# Fitting a nanobody to a clostridial carrier domain

How do you grip a surface that is both greasy and charged? Our target, a carrier domain-containing protein from Clostridium, offers a largely helical site where aromatic and aliphatic side chains lie among lysines, glutamates and an arginine. A binder must cover the former without stranding the latter.

Here is the target: MENDRNNKELIKNEIAEVMDKLFNIQIDEESLDEPLLGKRLKLTARDLVYLYFEIKNIWNINISEESIISGKFHTINSIITLIQEN

And here is our starting nanobody: QVQLVESGGGLVQAGGSLRLSCAASGFISSNAILWWYRQAPGKEREWVAAIFADGGPAWYADSVKGRFTISRDNAKNTVYLQMNSLKPEDTAVYYCNVERRLRYPTGEDYWGQGTQVTVSA

Modelled complex:
């Protein structure tokens, strides 16, 4: 249980750095379940291409097109879950 | 270094289909993003679809999702855009683009000359 929490925190911090470096967006706990394309975070679908590229290269993962279509690449928390399941 | 040549554009009636090709001369590195963009008269150029040079899922703008399919043939060094259920608002010059990524800063960016797609009502 403690290891799962520590892994999630490390993944979250790395995603926060990606969001800052790519989009100049500061992530807080309240934004983790916000839609990436929503009113608070305001990413575009094009921005998601760049976000996915960085995440793929950092964690060496390949997410299926079905997972993206089904909404699993939708919030920061959903991305953390995808990384943990890979 | 990379030269891109689009083909397959033309005049088609609404509801029809076209397949665009983008032949690349030169090496496309595995860290590249391969894009289709389009520009309608009097409008800004907008992205349409993307695929990664090293594989992975395809990405689409909302306006074309479900109708267009991007694909790649690595052996032919060619990117395709299959366009189905075409609408008059799809009328534009379509460009392919190869964007070589370095981590965070964009490295190199190559554009084709474009191919005209005209969809009549």
């Amino acid at each position: 249980m403690e290891n799962d929490r520590n892994n999630k925190e490390l993944i979250k911090n790395e995603i926060a750095e990606v969001m800052d470096k790519l989009f100049n967006i500061q992530i807080d706990e309240e934004s983790l379940d916000e839609p990436l394309l929503g009113k608070r975070l305001k990413l575009t679908a094009r921005d998601l291409v760049y976000l996915y590229f960085e995440i793929k290269n950092i964690w060496n993962i390949n997410i299926s097109e079905e997972s993206i279509i089904s909404g699993k690449f939708h919030t920061i928390n959903s991305i953390i879950t995808l990384i943990q399941e890979n | 270094q990379v030269q891109l040549v689009e083909s397959g554009g033309g005049l088609v009636q609404a509801g029809g289909s076209l397949r665009l090709s983008c032949a690349a001369s030169g090496f496309i590195s595995s860290n590249a993003i391969l894009w289709w963009y389009r520009q309608a008269p009097g409008k800004e150029r907008e992205w349409v679809a993307a695929i990664f040079a090293d594989g992975g899922p395809a990405w689409y703008a909302d306006s074309v999702k479900g109708r267009f399919t991007i694909s790649r043939d690595n052996a032919k060094n060619t990117v395709y855009l299959q366009m189905n259920s075409l609408k008059p608002e799809d009328t534009a010059v379509y460009y392919c683009n190869v964007e070589r990524r370095l981590r965070y800063p964009t490295g190199e960016d190559y554009w084709g000359q474009g191919t005209q797609v005209t969809v009549s009502a």

Every structure and outcome you will meet is a model prediction, not an experimental finding. Numbering runs sequentially along each chain, with no antibody scheme. Edits always belong to the binder, and we compare each mutant with the template, the best design so far.

## I33->L/P57->K/Y104->H

We begin across all three binding loops. In CDR1, I33 rests on target V49, Y50 and F53. In CDR2, P57 meets target Y52, E65 and I68, while in CDR3, Y104 covers target V18, K21, L22 and E54.

For predicted binding, this is a large step backward. No reliable pose emerges, and we cannot single out a culprit.

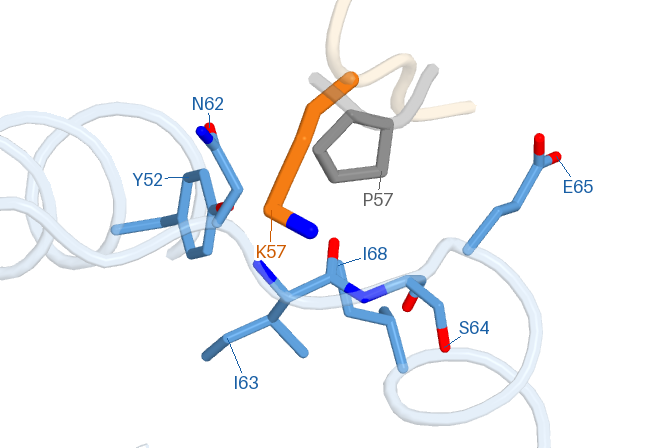
P57->K laid onto the earlier pose near target Y52, E65 and I68, with the old side chain gray, the new orange and target residues blue. Throughout, dashed lines are the polar contacts of just the one model drawn; the text counts only contacts that most of the models share.

## I33->N/D54->W

Now I33 turns polar, and CDR2's D54, salt-bridged to target K56, becomes bulky.

This mutant is predicted to bind far less strongly. Its placement is uncertain; asparagine may suit the greasy patch poorly, or tryptophan may crowd the loop.

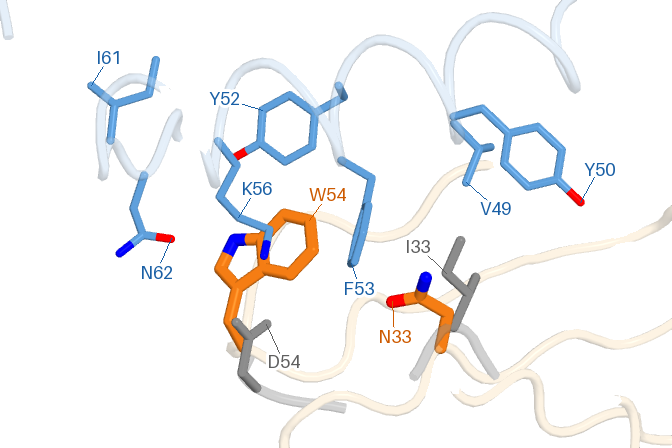
I33->N/D54->W laid onto the earlier pose near target V49, Y50, F53 and K56.

## F52->L/Y104->F

F52, in CDR2, touches target V49, Y52, F53 and K56. It shrinks, while Y104 loses its hydroxyl.

The model reports improved binding, so this becomes our template. L52 keeps target Y52 and F53, and F104 keeps the tyrosine's partners. The contacts don't explain the gain.

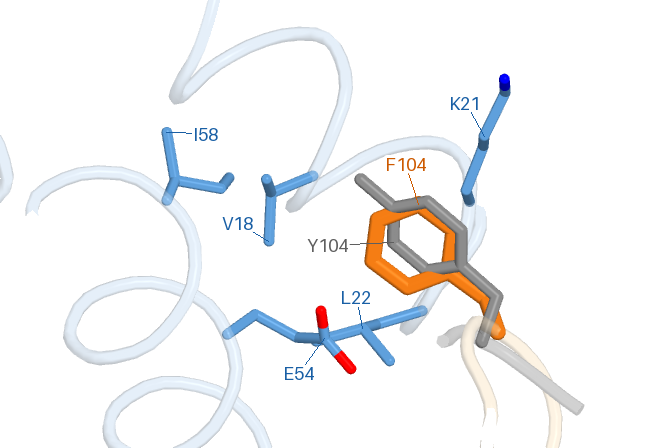
Y104->F beside target V18, K21, L22 and E54.

## L52->N/W59->Y/F104->W

Next come both new residues, plus CDR2's W59, which spans target L48, V49, Y52, I68 and F73.

The prediction puts this far behind the template, with no dependable pose. Perhaps reshaping several nonpolar contacts at once is too much.

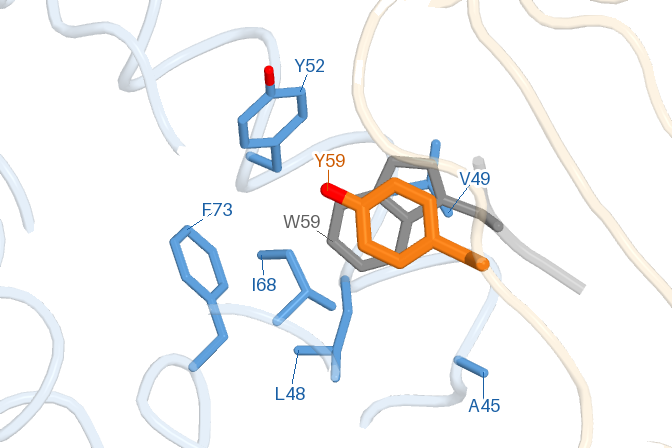
W59->Y beside target L48, V49, Y52, I68 and F73.

## D54->S/R100->E/T106->V

D54 holds that salt bridge to target K56. R100 and T106, in CDR3, have no lasting target contact.

This mutant is predicted to bind more strongly, and we carry all three edits forward. S54 only grazes K56, and the other two still make no steady contact. So the bridge looks dispensable here, though the gain's source is unclear.

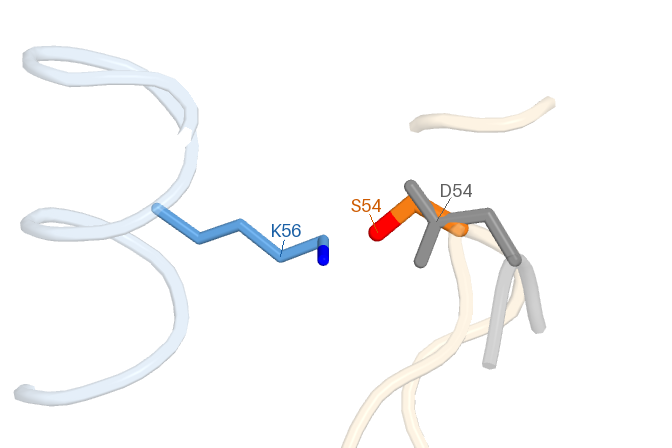
D54->S beside target K56.

## W59->I

Here W59 alone changes, giving up the ring that lies across target V49, Y52 and their neighbours.

The model returns severely impaired binding and cannot settle on a pose. Isoleucine is hydrophobic too, so the patch likely needs tryptophan's broad, flat surface.

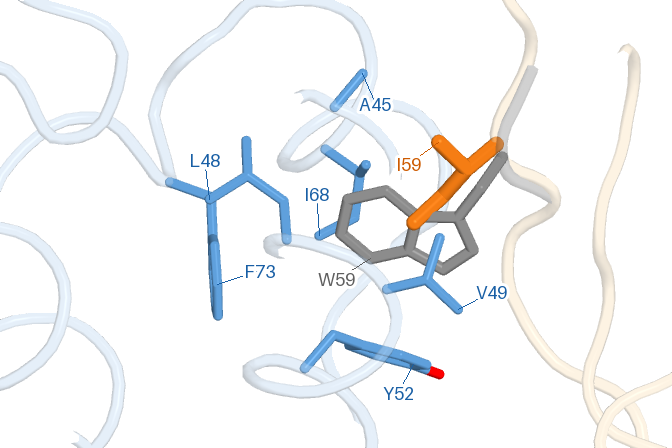
W59->I beside target L48, V49, Y52, I68 and F73.

## P105->T

P105 sits in CDR3 with no steady hold on the target.

In predicted binding, threonine improves on the template and replaces proline from here on. T105 makes no steady contact either, but look next door: the F104 backbone gains a hydrogen bond to target E54. Removing proline's constraint may let the loop settle.

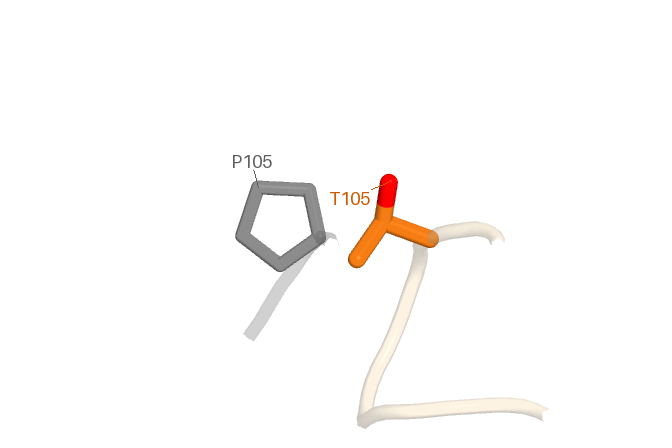
P105->T, with no target residue close enough to draw.

## G56->A

G56, in CDR2, just brushes target Y52 and K56.

The alanine mutant is expected to bind about as strongly, and the template stays. A56 skims target Y52 and I63, apparently burying too little to matter.

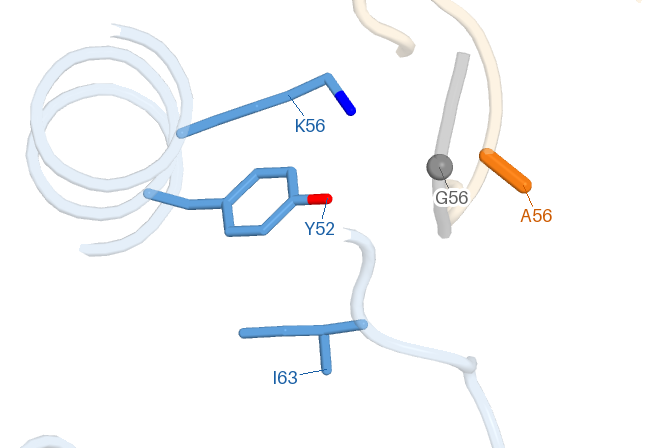
G56->A beside target Y52, K56 and I63.

## P57->I

We return to P57, lying against target Y52, E65 and I68.

Modelled binding is essentially unaltered, so we keep proline. I57 retains those partners and adds target S64, while the S54 backbone hydrogen-bonds to target K56. Notice that extra contacts need not bring a gain.

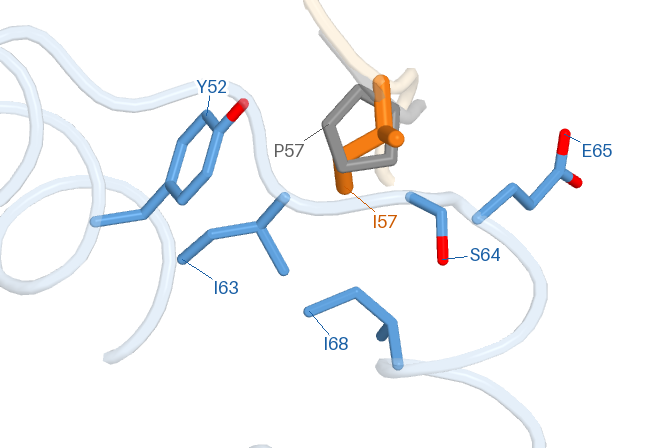
P57->I beside target Y52, S64, E65 and I68.

## W59->Y

In this template, W59 rests on target V49, Y52 and I68. Suppose it becomes a smaller aromatic.

That is a step backward in predicted binding. Y59 touches target L48, V49 and Y52 but loses I68, and new backbone hydrogen bonds from binder S54 and G55 to target K56 don't compensate. Again, ring size seems to matter.

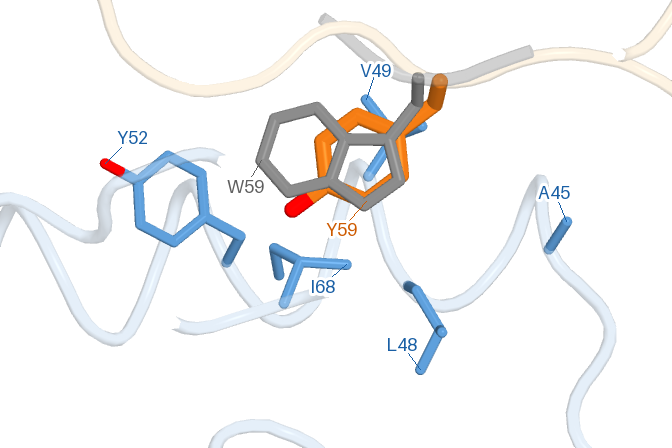
W59->Y beside target L48, V49, Y52 and I68.

## A32->P/L52->S/F104->L

A32, in CDR1, grazes target F53. L52 leans on target Y52 and F53, and F104 covers the patch around target V18 and L22.

This mutant is predicted to bind far more weakly, and no trustworthy pose appears. Proline may strain CDR1, or the smaller side chains may leave gaps.

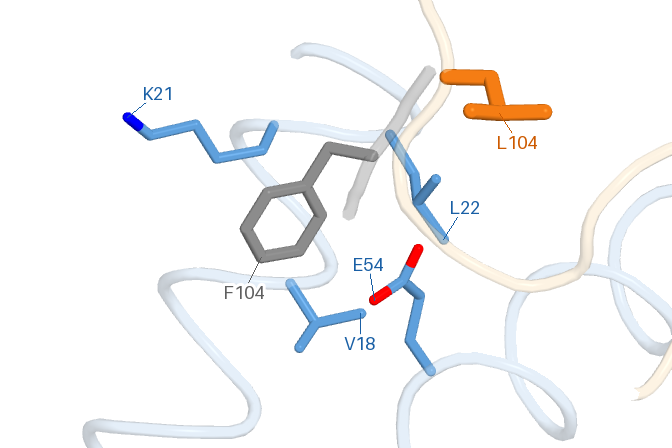
F104->L laid onto the earlier pose near target V18, K21, L22 and E54.

## G107->E/E108->D

Neither of these CDR3 residues touches the target steadily.

The model shows binding little changed, and the template stands. The replacements also stay clear, so the added charge presumably faces solvent.

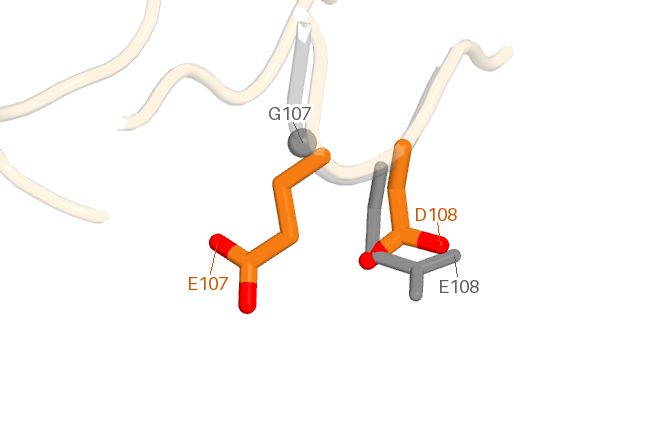
G107->E/E108->D, with no target residue close enough to draw.

## P57->V/F104->H

P57 adjoins target Y52, E65 and I68; F104 lies over target V18, K21, L22 and E54.

Predicted binding falls behind the template. V57 keeps E65 and I68 and forms a backbone hydrogen bond to Y52. H104 adds a hydrogen bond to E54 but loses L22, and binder R103 loses its salt bridge to E54. Since position 57 tolerates isoleucine, I suspect the polar histidine, though neither edit is isolated.

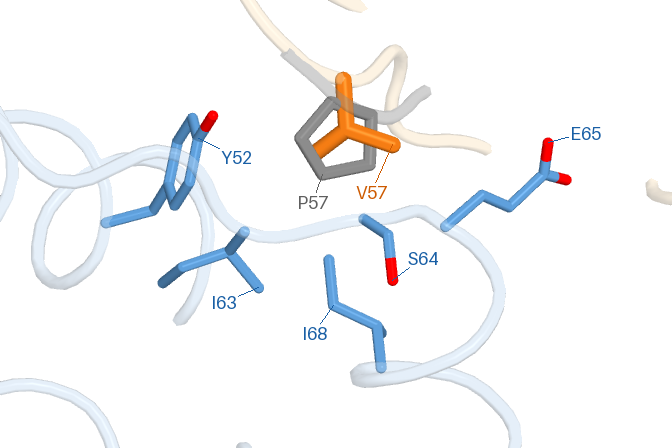
P57->V beside target Y52, E65 and I68.

## L52->D/G56->E

Two acids now replace L52, which contacts target Y52 and F53, and G56, which skirts target Y52 and K56.

This mutant is expected to bind about as well, so we keep the template. D52 retains both aromatic partners, hydrogen-bonds to Y52 and forms a salt bridge with K56. E56 hydrogen-bonds to target E65's backbone but approaches its negative charge, and binder R103 loses its bridge to target E54. Gains and costs may cancel.

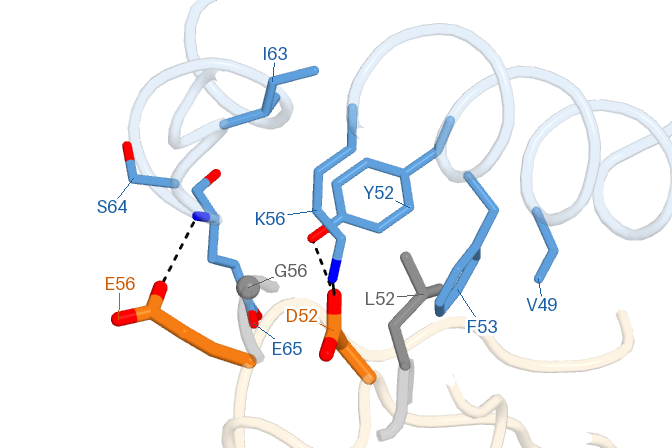
L52->D/G56->E beside target Y52, F53, K56 and E65.

## F104->Y

We restore the hydroxyl to the ring covering target V18, K21, L22 and E54.

Computed binding is about the same, and phenylalanine stays. Y104 keeps those contacts and the backbone hydrogen bond, suggesting that the ring does the work.

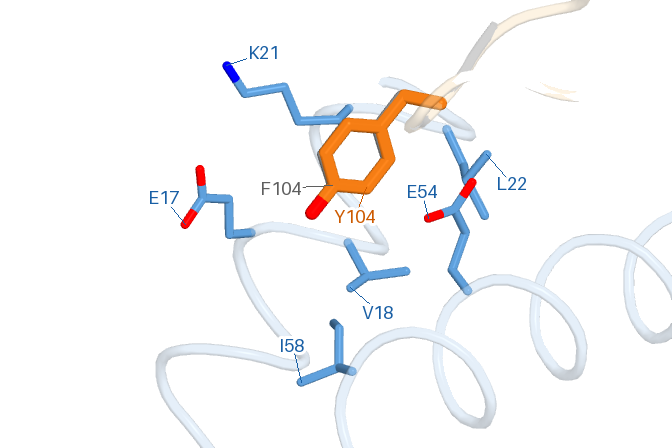
F104->Y beside target V18, K21, L22 and E54.

## W35->F/G56->Y/F104->E

W35, in CDR1, lies against target R46, V49 and Y50. It changes along with lightly engaged G56 and the F104 ring over target V18 and L22.

In predicted binding, this is a large step backward, and the pose shifts. F35 now touches target A45 and R46, Y56 meets target E65, and E104 has no steady partner. Binder E99 gains a salt bridge to target R46, but binder I33 loses target F53. Lost nonpolar coverage plausibly outweighs the new contacts.

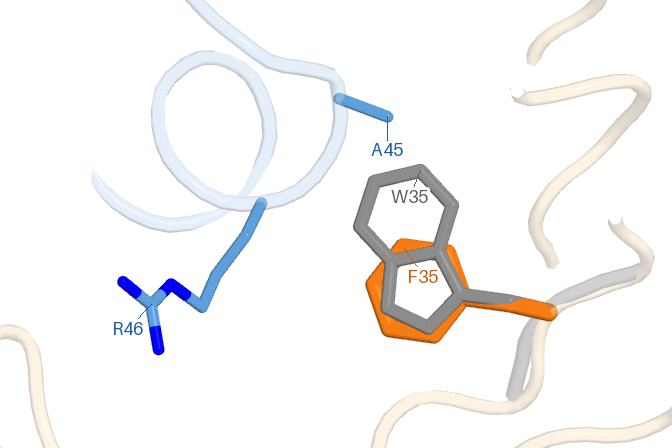
W35->F beside target A45 and R46, with the old binder laid onto the new pose.

## A32->P

Take A32 by itself, with its faint touch on target F53.

The proline mutant is predicted to bind less strongly, so we leave it behind. That touch disappears, but the likelier cause is that proline distorts the backbone beside binder I33.

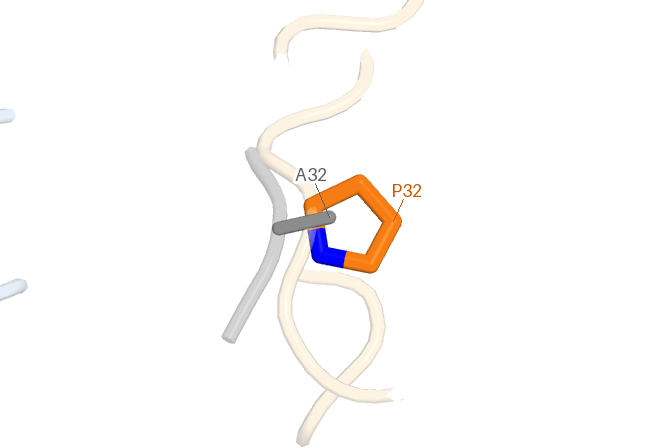
A32->P, with no target residue close enough to draw.

## What this target asks of a binder

Our best design carries F52->L/D54->S/R100->E/Y104->F/P105->T/T106->V. It is predicted to bind far better than the start, with a confidently modelled interface.

Its sequence is: QVQLVESGGGLVQAGGSLRLSCAASGFISSNAILWWYRQAPGKEREWVAAILASGGPAWYADSVKGRFTISRDNAKNTVYLQMNSLKPEDTAVYYCNVEERLRFTVGEDYWGQGTQVTVSA

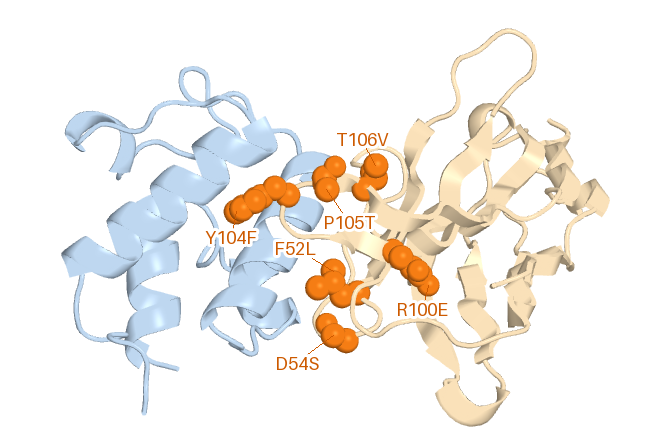
The whole final complex, target pale blue and binder pale orange, with side chains that differ from the start as orange spheres.

The predictions favor broad nonpolar coverage of target V49, Y50, Y52 and F53, supplied by binder I33, W35, L52 and W59. The clearest preference is for tryptophan at 59, which also reaches target I68; I33 and W35 are only ever changed alongside other residues. At binder 104, phenylalanine or tyrosine suits the patch around target V18 and L22, helped apparently by threonine in place of proline at 105.

Polar links complete the modelled grip, although their side chains go untested: binder Y37 to target R46, binder E99 to target Y50, and binder R103 to target E54. Binder positions 56, 57, 107 and 108 allow some variety, and 52 accepts aspartate alongside glutamate at 56.

The predictions argue against shrinking W59, against proline at 32 and, less directly, against polar replacements for the ring at 104. Above all, they favor keeping the hydrophobic patches covered over trading that cover for another hydrogen bond.